A threonine at the end of a helix sat at the heart of the site, with the nanobody's CDR2 loop gathered around it. It belonged to the target, a putative peptidoglycan binding domain-containing protein from Bacillaceae.

Target sequence: MKEGGGYGGYNDRYIDLRVDDHPRPIEELIRLYQLRQLYFEKPRPEKVAAIEGTVKEEVAAHLVRLGYLSKERSADREALHEALTVYIHTENFEERQVEKGKIDLDVLQYMKQQPSPNEVG

Starting nanobody: QVQLQESGGGTVQPGGSLKLSCSAAPESMKSLLIVGWFRQAPGQEREFVAGIMWRRGRGYYADSVKGRFTISRDNAMNAVYLQMNSVKAEDTAVYYCAAARVVNDLPRPEYYDYWGQGTQVTVSS

Co-folded model of the target and the binder:
Amino acid sequence: MKEGGGYGGYNDRYIDLRVDDHPRPIEELIRLYQLRQLYFEKPRPEKVAAIEGTVKEEVAAHLVRLGYLSKERSADREALHEALTVYIHTENFEERQVEKGKIDLDVLQYMKQQPSPNEVG
Amino acid sequence: QVQLQESGGGTVQPGGSLKLSCSAAPESMKSLLIVGWFRQAPGQEREFVAGIMWRRGRGYYADSVKGRFTISRDNAMNAVYLQMNSVKAEDTAVYYCAAARVVNDLPRPEYYDYWGQGTQVTVSS
């Protein structure tokens, strides 16, 4: 059960592929494959989007849902940027970090798939 | 209401080691996203030391303690630890465990909702 903790690096990105006991093993393997891509591949330029309009609403809503940002601060661009940065570092997605004001849409898609902290228990 | 309990404080020689613990009831710990340590020396403001994201176990550190202190968690014991190595005189302070349900801004104490009573760490020759 020990995970790599502390400062990041490739060792912190270990993916446990043992899914025999998972309720939905094929879906979990797909998720693990997506994680491998997020951990080790750079953003594709065509998948990088400005955090404006609908994208901004989605990024803000999911960062709030995941507990990285309070609803009261979600309209503040600087707070949103800081929350996204913490999320990226917490999830070990440093290879996917892009310039301020933009997001890798593969990161956003993964963020949308994550259960709320309360759901996992 | 989350109640945090610190333990492990005391006196230690410069260069020595000390381990602080912070715990809460198991159901309380599940609702938290960040647990961290702050410290306050006399006449100074509370200063962020280290924090750990409960979901991923990812630790964050103030520059002044990087490489010397390690934050960790133990899910079975519902506890967070701060291992203090190579301690210096300037590490002398009351150390507070703090926690929040929403992260907001890691080093800012005003964003932490729950606080322990504090435990004294004294580094003296």

Residues were numbered sequentially along each chain, not by an antibody scheme. While CDR2 surrounded that threonine, Thr90, CDR1 and CDR3 met the target loop running from Gly67 to Ser70. All structures and effects on binding were computed predictions, not laboratory measurements.

## Variant 1

Arg56 to Gln with Gly57 to Gln, both in CDR2, drew a call of weaker predicted binding. Arg56 had formed a salt bridge with target Glu91 and hydrogen bonds to target Tyr39 and the Thr90 backbone, while Gly57 had no stable contact. The variant could not be placed reliably. Losing the charge was a plausible cause, but so was losing glycine's flexibility.

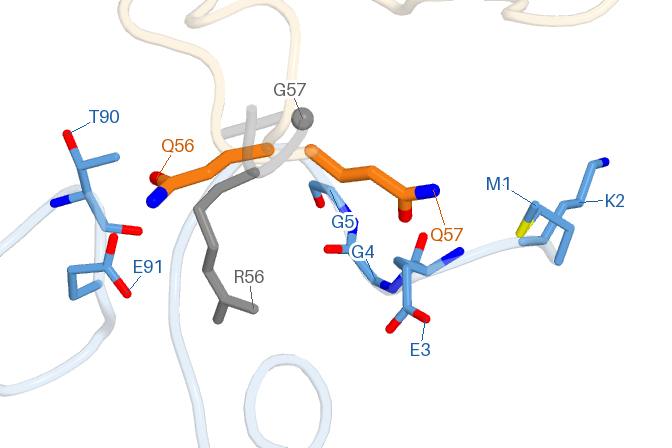
Arg56 to Gln and Gly57 to Gln overlaid on the earlier pose near target Thr90 and Glu91, with old side chains gray, new ones orange and target residues blue. Dashes in these pictures mark polar contacts in a single prediction; the discussion ignores those that don't recur across predictions.

## Variant 2

Put simply, Leu33 to Phe in CDR1 with Arg55 to Gly in CDR2 loosened predicted binding. Leu33 had rested against target Gly67 and Pro117, and Arg55 had grazed target Gln114. No dependable pose emerged, so a poor fit for the rigid ring remained a guess.

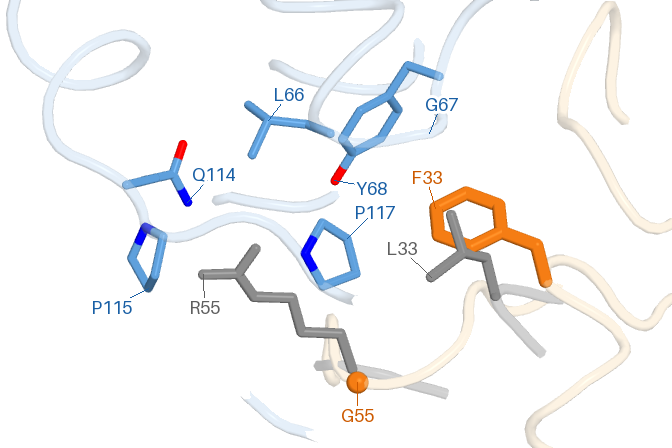
Leu33 to Phe and Arg55 to Gly, with target Gly67, Gln114 and Pro117.

## Variant 3

Modelled binding strength for Met53 to Thr in CDR2 with Val103 to Gln in CDR3 seemed lower than for the working design. Met53 had lain against target Tyr68 and Thr90, and Val103 had shared a backbone hydrogen bond with target Gly67. The new placement was uncertain, though polar side chains may have suited this patch less well. The starting sequence remained the working design.

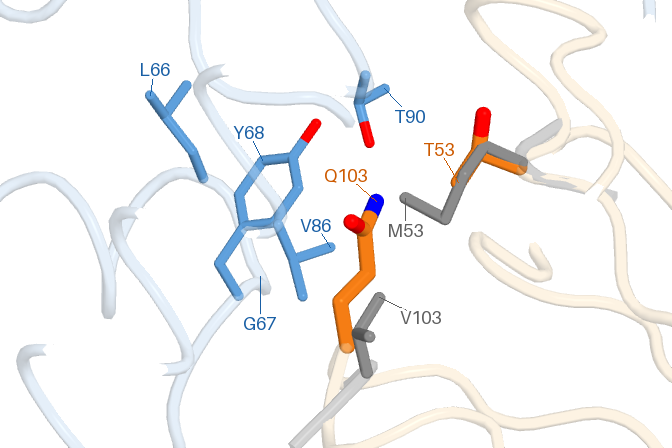
Met53 to Thr and Val103 to Gln overlaid on the earlier pose, with target Gly67, Tyr68 and Thr90.

## Variant 4

Once Leu33 to Met and Met53 to Ile were in place, the binder was predicted to hold far more tightly. The pose shifted: Met33 touched target Gly67 and Tyr68 rather than Gly67 and Pro117, while Ile53 kept only target Thr90. Binder Val103 also gained packing against Tyr68. Flexible methionine and compact isoleucine may together have improved the hydrophobic fit around that ring. Both edits were carried forward.

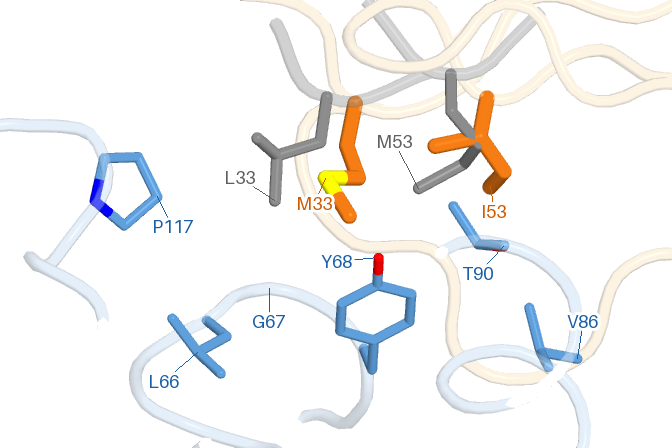
Leu33 to Met and Met53 to Ile, with target Gly67, Tyr68, Thr90 and Pro117.

## Variant 5

If given Tyr60 to Thr in CDR2 and Val102 to Ser in CDR3, the binder was expected to bind far less strongly. Tyr60 had leaned on target His89 and hydrogen-bonded to target Val86 and Thr90, while Val102 had covered target Leu69. No trustworthy pose resulted. The small polar replacements probably gave up packing on both helix and loop.

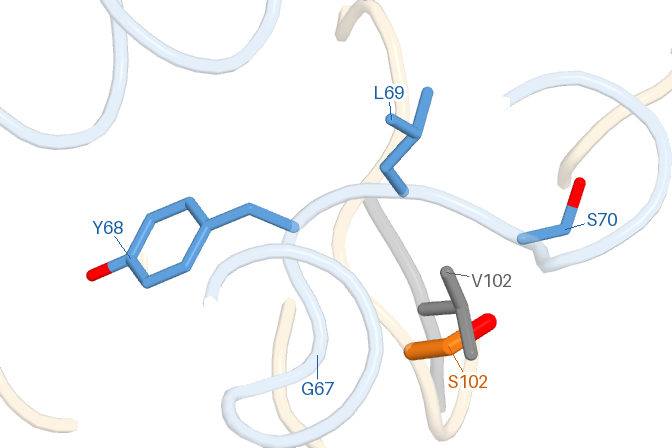
Val102 to Ser overlaid on the earlier pose, with target Leu69 and Ser70.

## Variant 6

For Leu32 to Phe in CDR1 with Arg58 to Lys in CDR2, the call was stronger predicted binding. Position 32 had no lasting target contact before or after. Lys58 kept arginine's packing against target Thr90 and its hydrogen bond to Asn92, but in this model lost the contacts with target His89 and the salt bridge to Glu94. The contacts did not explain the gain. Both edits entered the working design.

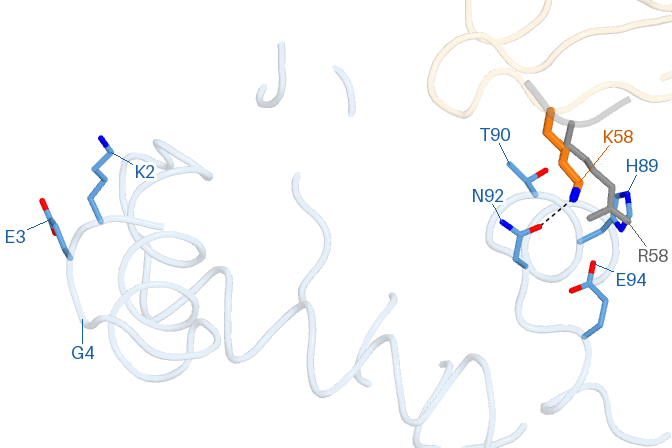
Arg58 to Lys, with target His89, Thr90, Asn92 and Glu94.

## Variant 7

In short, Arg55 to Ile with Arg101 to Glu, the latter in CDR3, made the modelled binder stick far less tightly. Arg55 had no steady partner at this stage, and Arg101 had only brushed target Gly67. Such sparse contacts did not explain why the variant lacked a reliable pose, though removing positive charge may have mattered at a site bearing several glutamates.

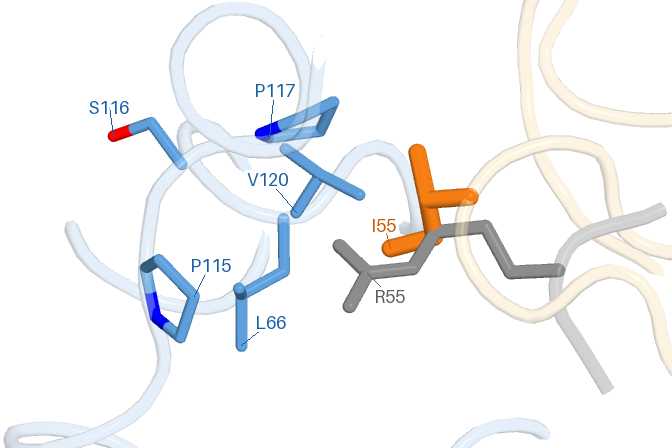
Arg55 to Ile, with target Leu66, Pro115 and Pro117.

## Variant 8

Predicted binding strength for Arg101 to Ser with Val102 to Gly fell far below that of the working design. Arg101 had skimmed target Gly67, and Val102 had sat against target Leu69 and Ser70. The new complex was too uncertain to read. Glycine removed a packing side chain and may also have slackened CDR3, but its effect could not be separated from serine's.

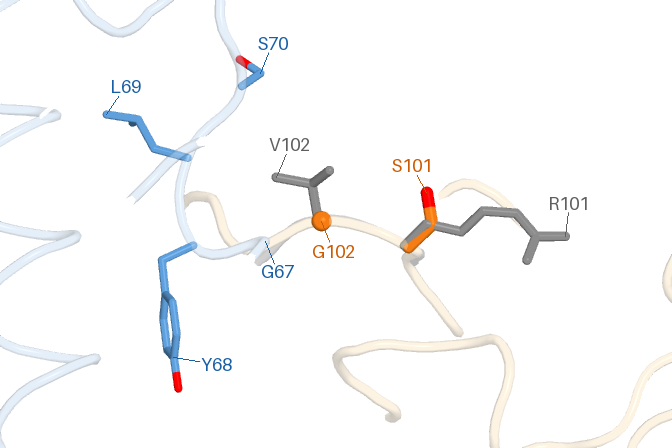
Arg101 to Ser and Val102 to Gly overlaid on the earlier pose, with target Gly67, Leu69 and Ser70.

## Variant 9

Once Tyr60 to Phe and Val103 to Ile were made, predicted binding stayed about as before. Phe60 lost the hydrogen bonds to target Val86 and Thr90 and lay against target His89. Ile103 kept valine's backbone bond to target Gly67 and its contact with Tyr68. This suggested that the ring at position 60 mattered more than the hydroxyl. Neither edit was kept.

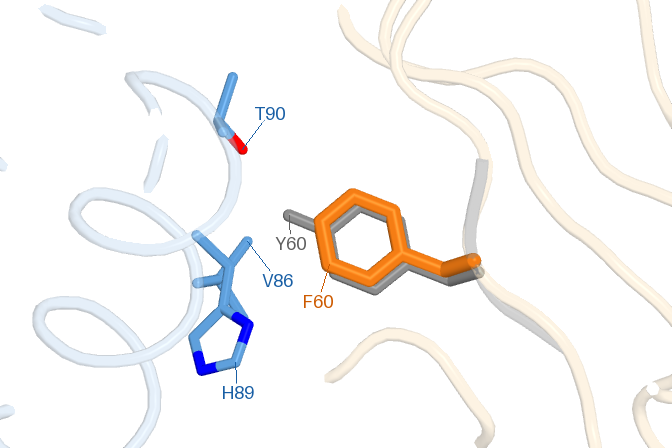
Tyr60 to Phe, with target Val86, His89 and Thr90.

## Variant 10

If edited by Val102 to Leu and Asn104 to Thr in CDR3, the binder was expected to bind far more weakly. Val102 had touched target Leu69 and Ser70, while Asn104 had hydrogen-bonded to Ser70 and the target Tyr68 backbone. No convincing pose was found. A longer side chain at 102 or a branched one at 104 may have disturbed this close pairing of loops.

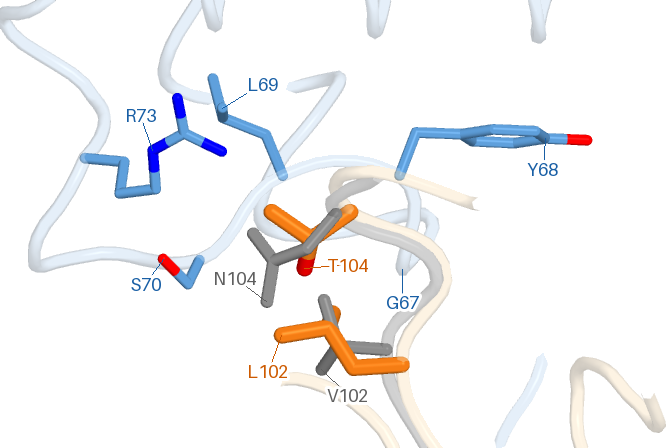
Val102 to Leu and Asn104 to Thr, with target Tyr68, Leu69 and Ser70.

## Variant 11

Arg55 to His with Asn104 to Asp drew a call of little difference in predicted binding. Where arginine had been unengaged, His55 lightly touched target Tyr68, Glu91 and Pro117. Asp104 kept the bonds to target Ser70, lost the backbone bond to Tyr68 and formed a salt bridge with target Arg73. Binder Tyr111 meanwhile lost its hydrogen bond to Arg73, so gains and losses may have cancelled. The working design was unchanged.

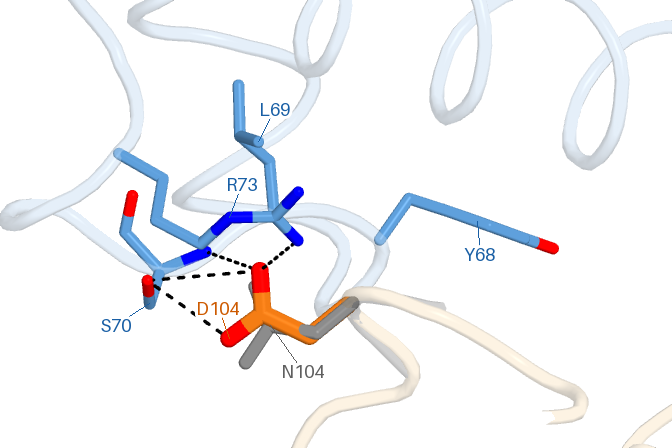
Asn104 to Asp, with target Tyr68, Ser70 and Arg73.

## Variant 12

Put simply, Arg55 to Lys with Val102 to Met weakened computed binding. Lys55, like the arginine, found no steady partner. Met102 reached target Gly67 as well as Leu69 and Ser70, and binder Asn104 gained a backbone hydrogen bond to target Arg73. However, binder Met33 lost its contact with Gly67, hinting that the longer side chain had displaced a neighbour.

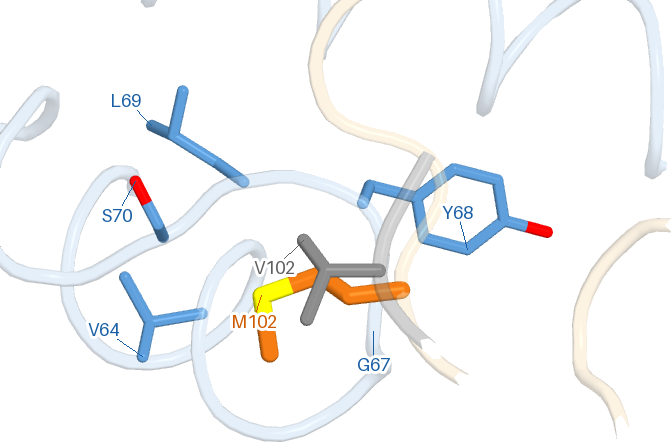
Val102 to Met, with target Gly67, Leu69 and Ser70.

## Variant 13

Modelled binding strength for Tyr60 to Val with Arg101 to Leu seemed far lower than for the working design. Val60 scarcely reached target His89 and lacked tyrosine's bonds to target Val86 and Thr90. Leu101 lost the light touch on target Gly67, and binder Val102 came away from target Ser70. Valine was probably too short to replace the ring, although the loss of Arg101 may also have contributed.

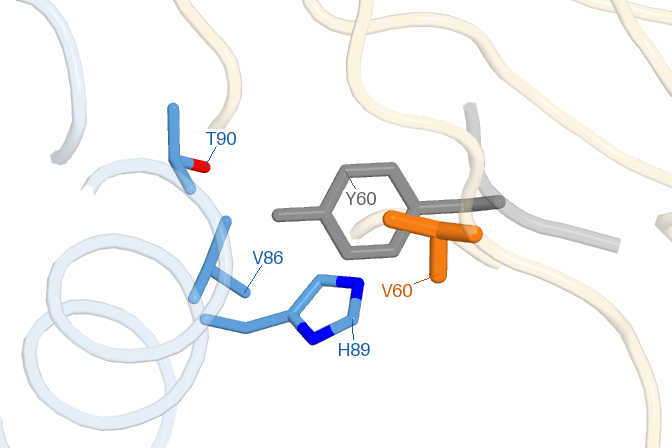
Tyr60 to Val, with target Val86, His89 and Thr90.

## Variant 14

Once Ile53 to Ser and Tyr60 to Ile were introduced, the binder was predicted to hold far more loosely. Both original residues had engaged target Thr90, Ile53 through packing and Tyr60 through hydrogen bonds. The variant had no credible placement, perhaps because the smaller side chains left the helix poorly covered.

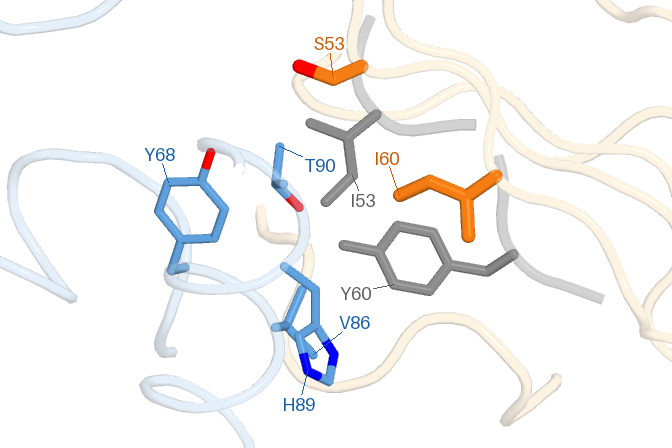
Ile53 to Ser and Tyr60 to Ile, with target Val86, His89 and Thr90.

## Variant 15

If given Val35 to Ile in CDR1 and Leu106 to Tyr in CDR3, the binder was expected to bind more strongly. Position 35 had no stable target contact in either form. Tyr106 rested on target Val86, as leucine had. The broader ring may have covered that valine better, or Ile35 may have firmed up the binder internally. Both edits were carried forward.

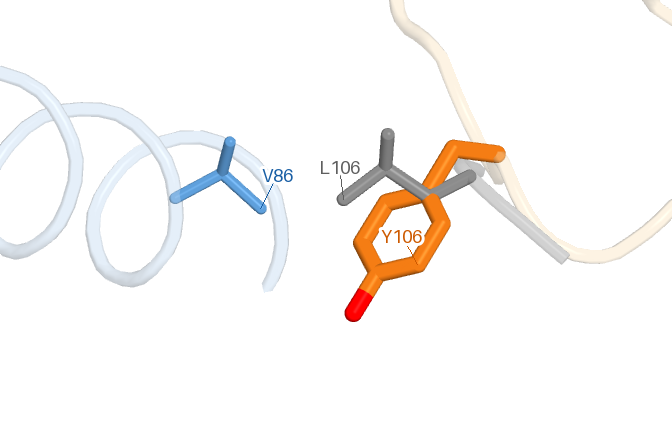
Leu106 to Tyr, with target Val86.

## Variant 16

For Arg56 to Phe with Lys58 to Ile, the call was much weaker predicted binding. In the updated working design, Arg56 paired with target Glu91 and Lys58 with target Glu94, and they hydrogen-bonded to the target backbone at Thr90 and His89, respectively. The variant could not be positioned with confidence, plausibly because hydrophobic side chains offered neither the charges nor the hydrogen bond donors.

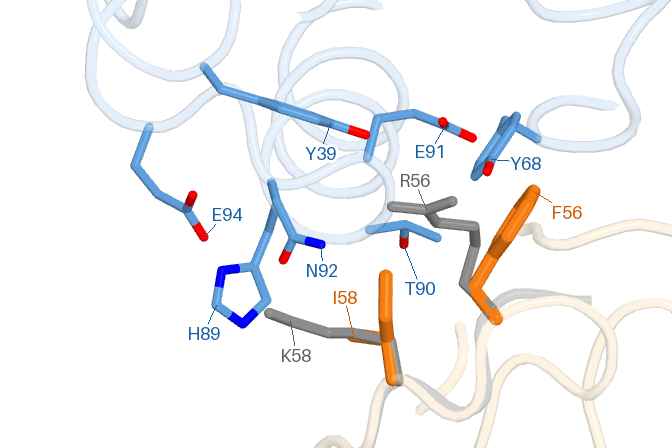
Arg56 to Phe and Lys58 to Ile overlaid on the earlier pose, with target Thr90, Glu91 and Glu94.

## Variant 17

In short, Lys30 to Arg in CDR1 with Asp105 to Asn in CDR3 left predicted binding about the same. Position 30 had no steady target contact either way. Asp105 had sat near the like charge of target Glu82, whereas neutral Asn105 just brushed target Arg73 and Glu82. Relieving that apparent repulsion brought no evident benefit, and neither edit was kept.

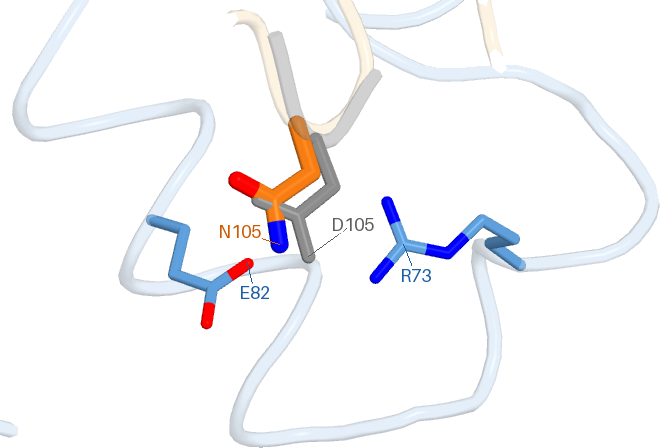
Asp105 to Asn, with target Arg73 and Glu82.

## Variant 18

Computed binding strength for Arg56 to Phe with Asp105 to Glu seemed lower than for the working design. Phe56 lay against target Thr90 and Glu91 without arginine's hydrogen bonds or salt bridge. Binder Arg55 lost a salt bridge it had by then formed with Glu91, and binder Lys58 lost its packing against target His89. Glu105 gained a salt bridge to target Arg73, which apparently did not compensate.

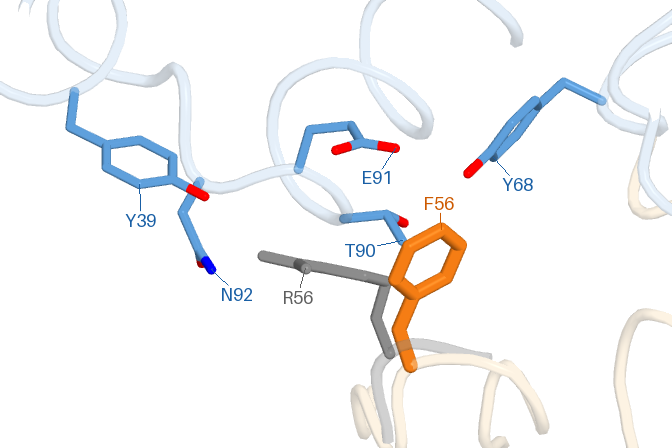
Arg56 to Phe, with target Tyr39, Thr90 and Glu91.

## The resulting design

The best design was variant 15, which carried Leu32 to Phe, Leu33 to Met, Val35 to Ile, Met53 to Ile, Arg58 to Lys and Leu106 to Tyr. It was predicted to bind far better than the start, with a confidently modelled interface.

Final sequence: QVQLQESGGGTVQPGGSLKLSCSAAPESMKSFMIIGWFRQAPGQEREFVAGIIWRRGKGYYADSVKGRFTISRDNAMNAVYLQMNSVKAEDTAVYYCAAARVVNDYPRPEYYDYWGQGTQVTVSS

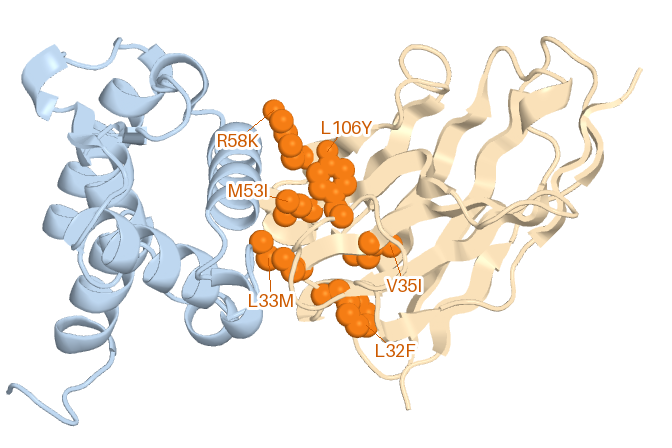
The whole final complex, with the target pale blue, the binder pale orange and side chains that differ from the start as orange spheres.

Around target Thr90, the predictions favored a binder with hydrophobic Ile53, an aromatic ring at 60, and positive hydrogen bond donors at 56 and 58 facing target Glu91 and Glu94. Along the target's Gly67 to Ser70 loop, they favored flexible Met33, compact Val102, valine or isoleucine at 103, and asparagine or aspartate at 104. Binder Tyr106 against target Val86 and binder Tyr111 against target Arg73 completed the interface.

The predictions disfavored uncharged residues at binder positions 56 and 58, small polar ones at 53, nonaromatic ones at 60, and every replacement tried for Arg101 or Val102. Because edits always came in pairs, each of these preferences remained an inference.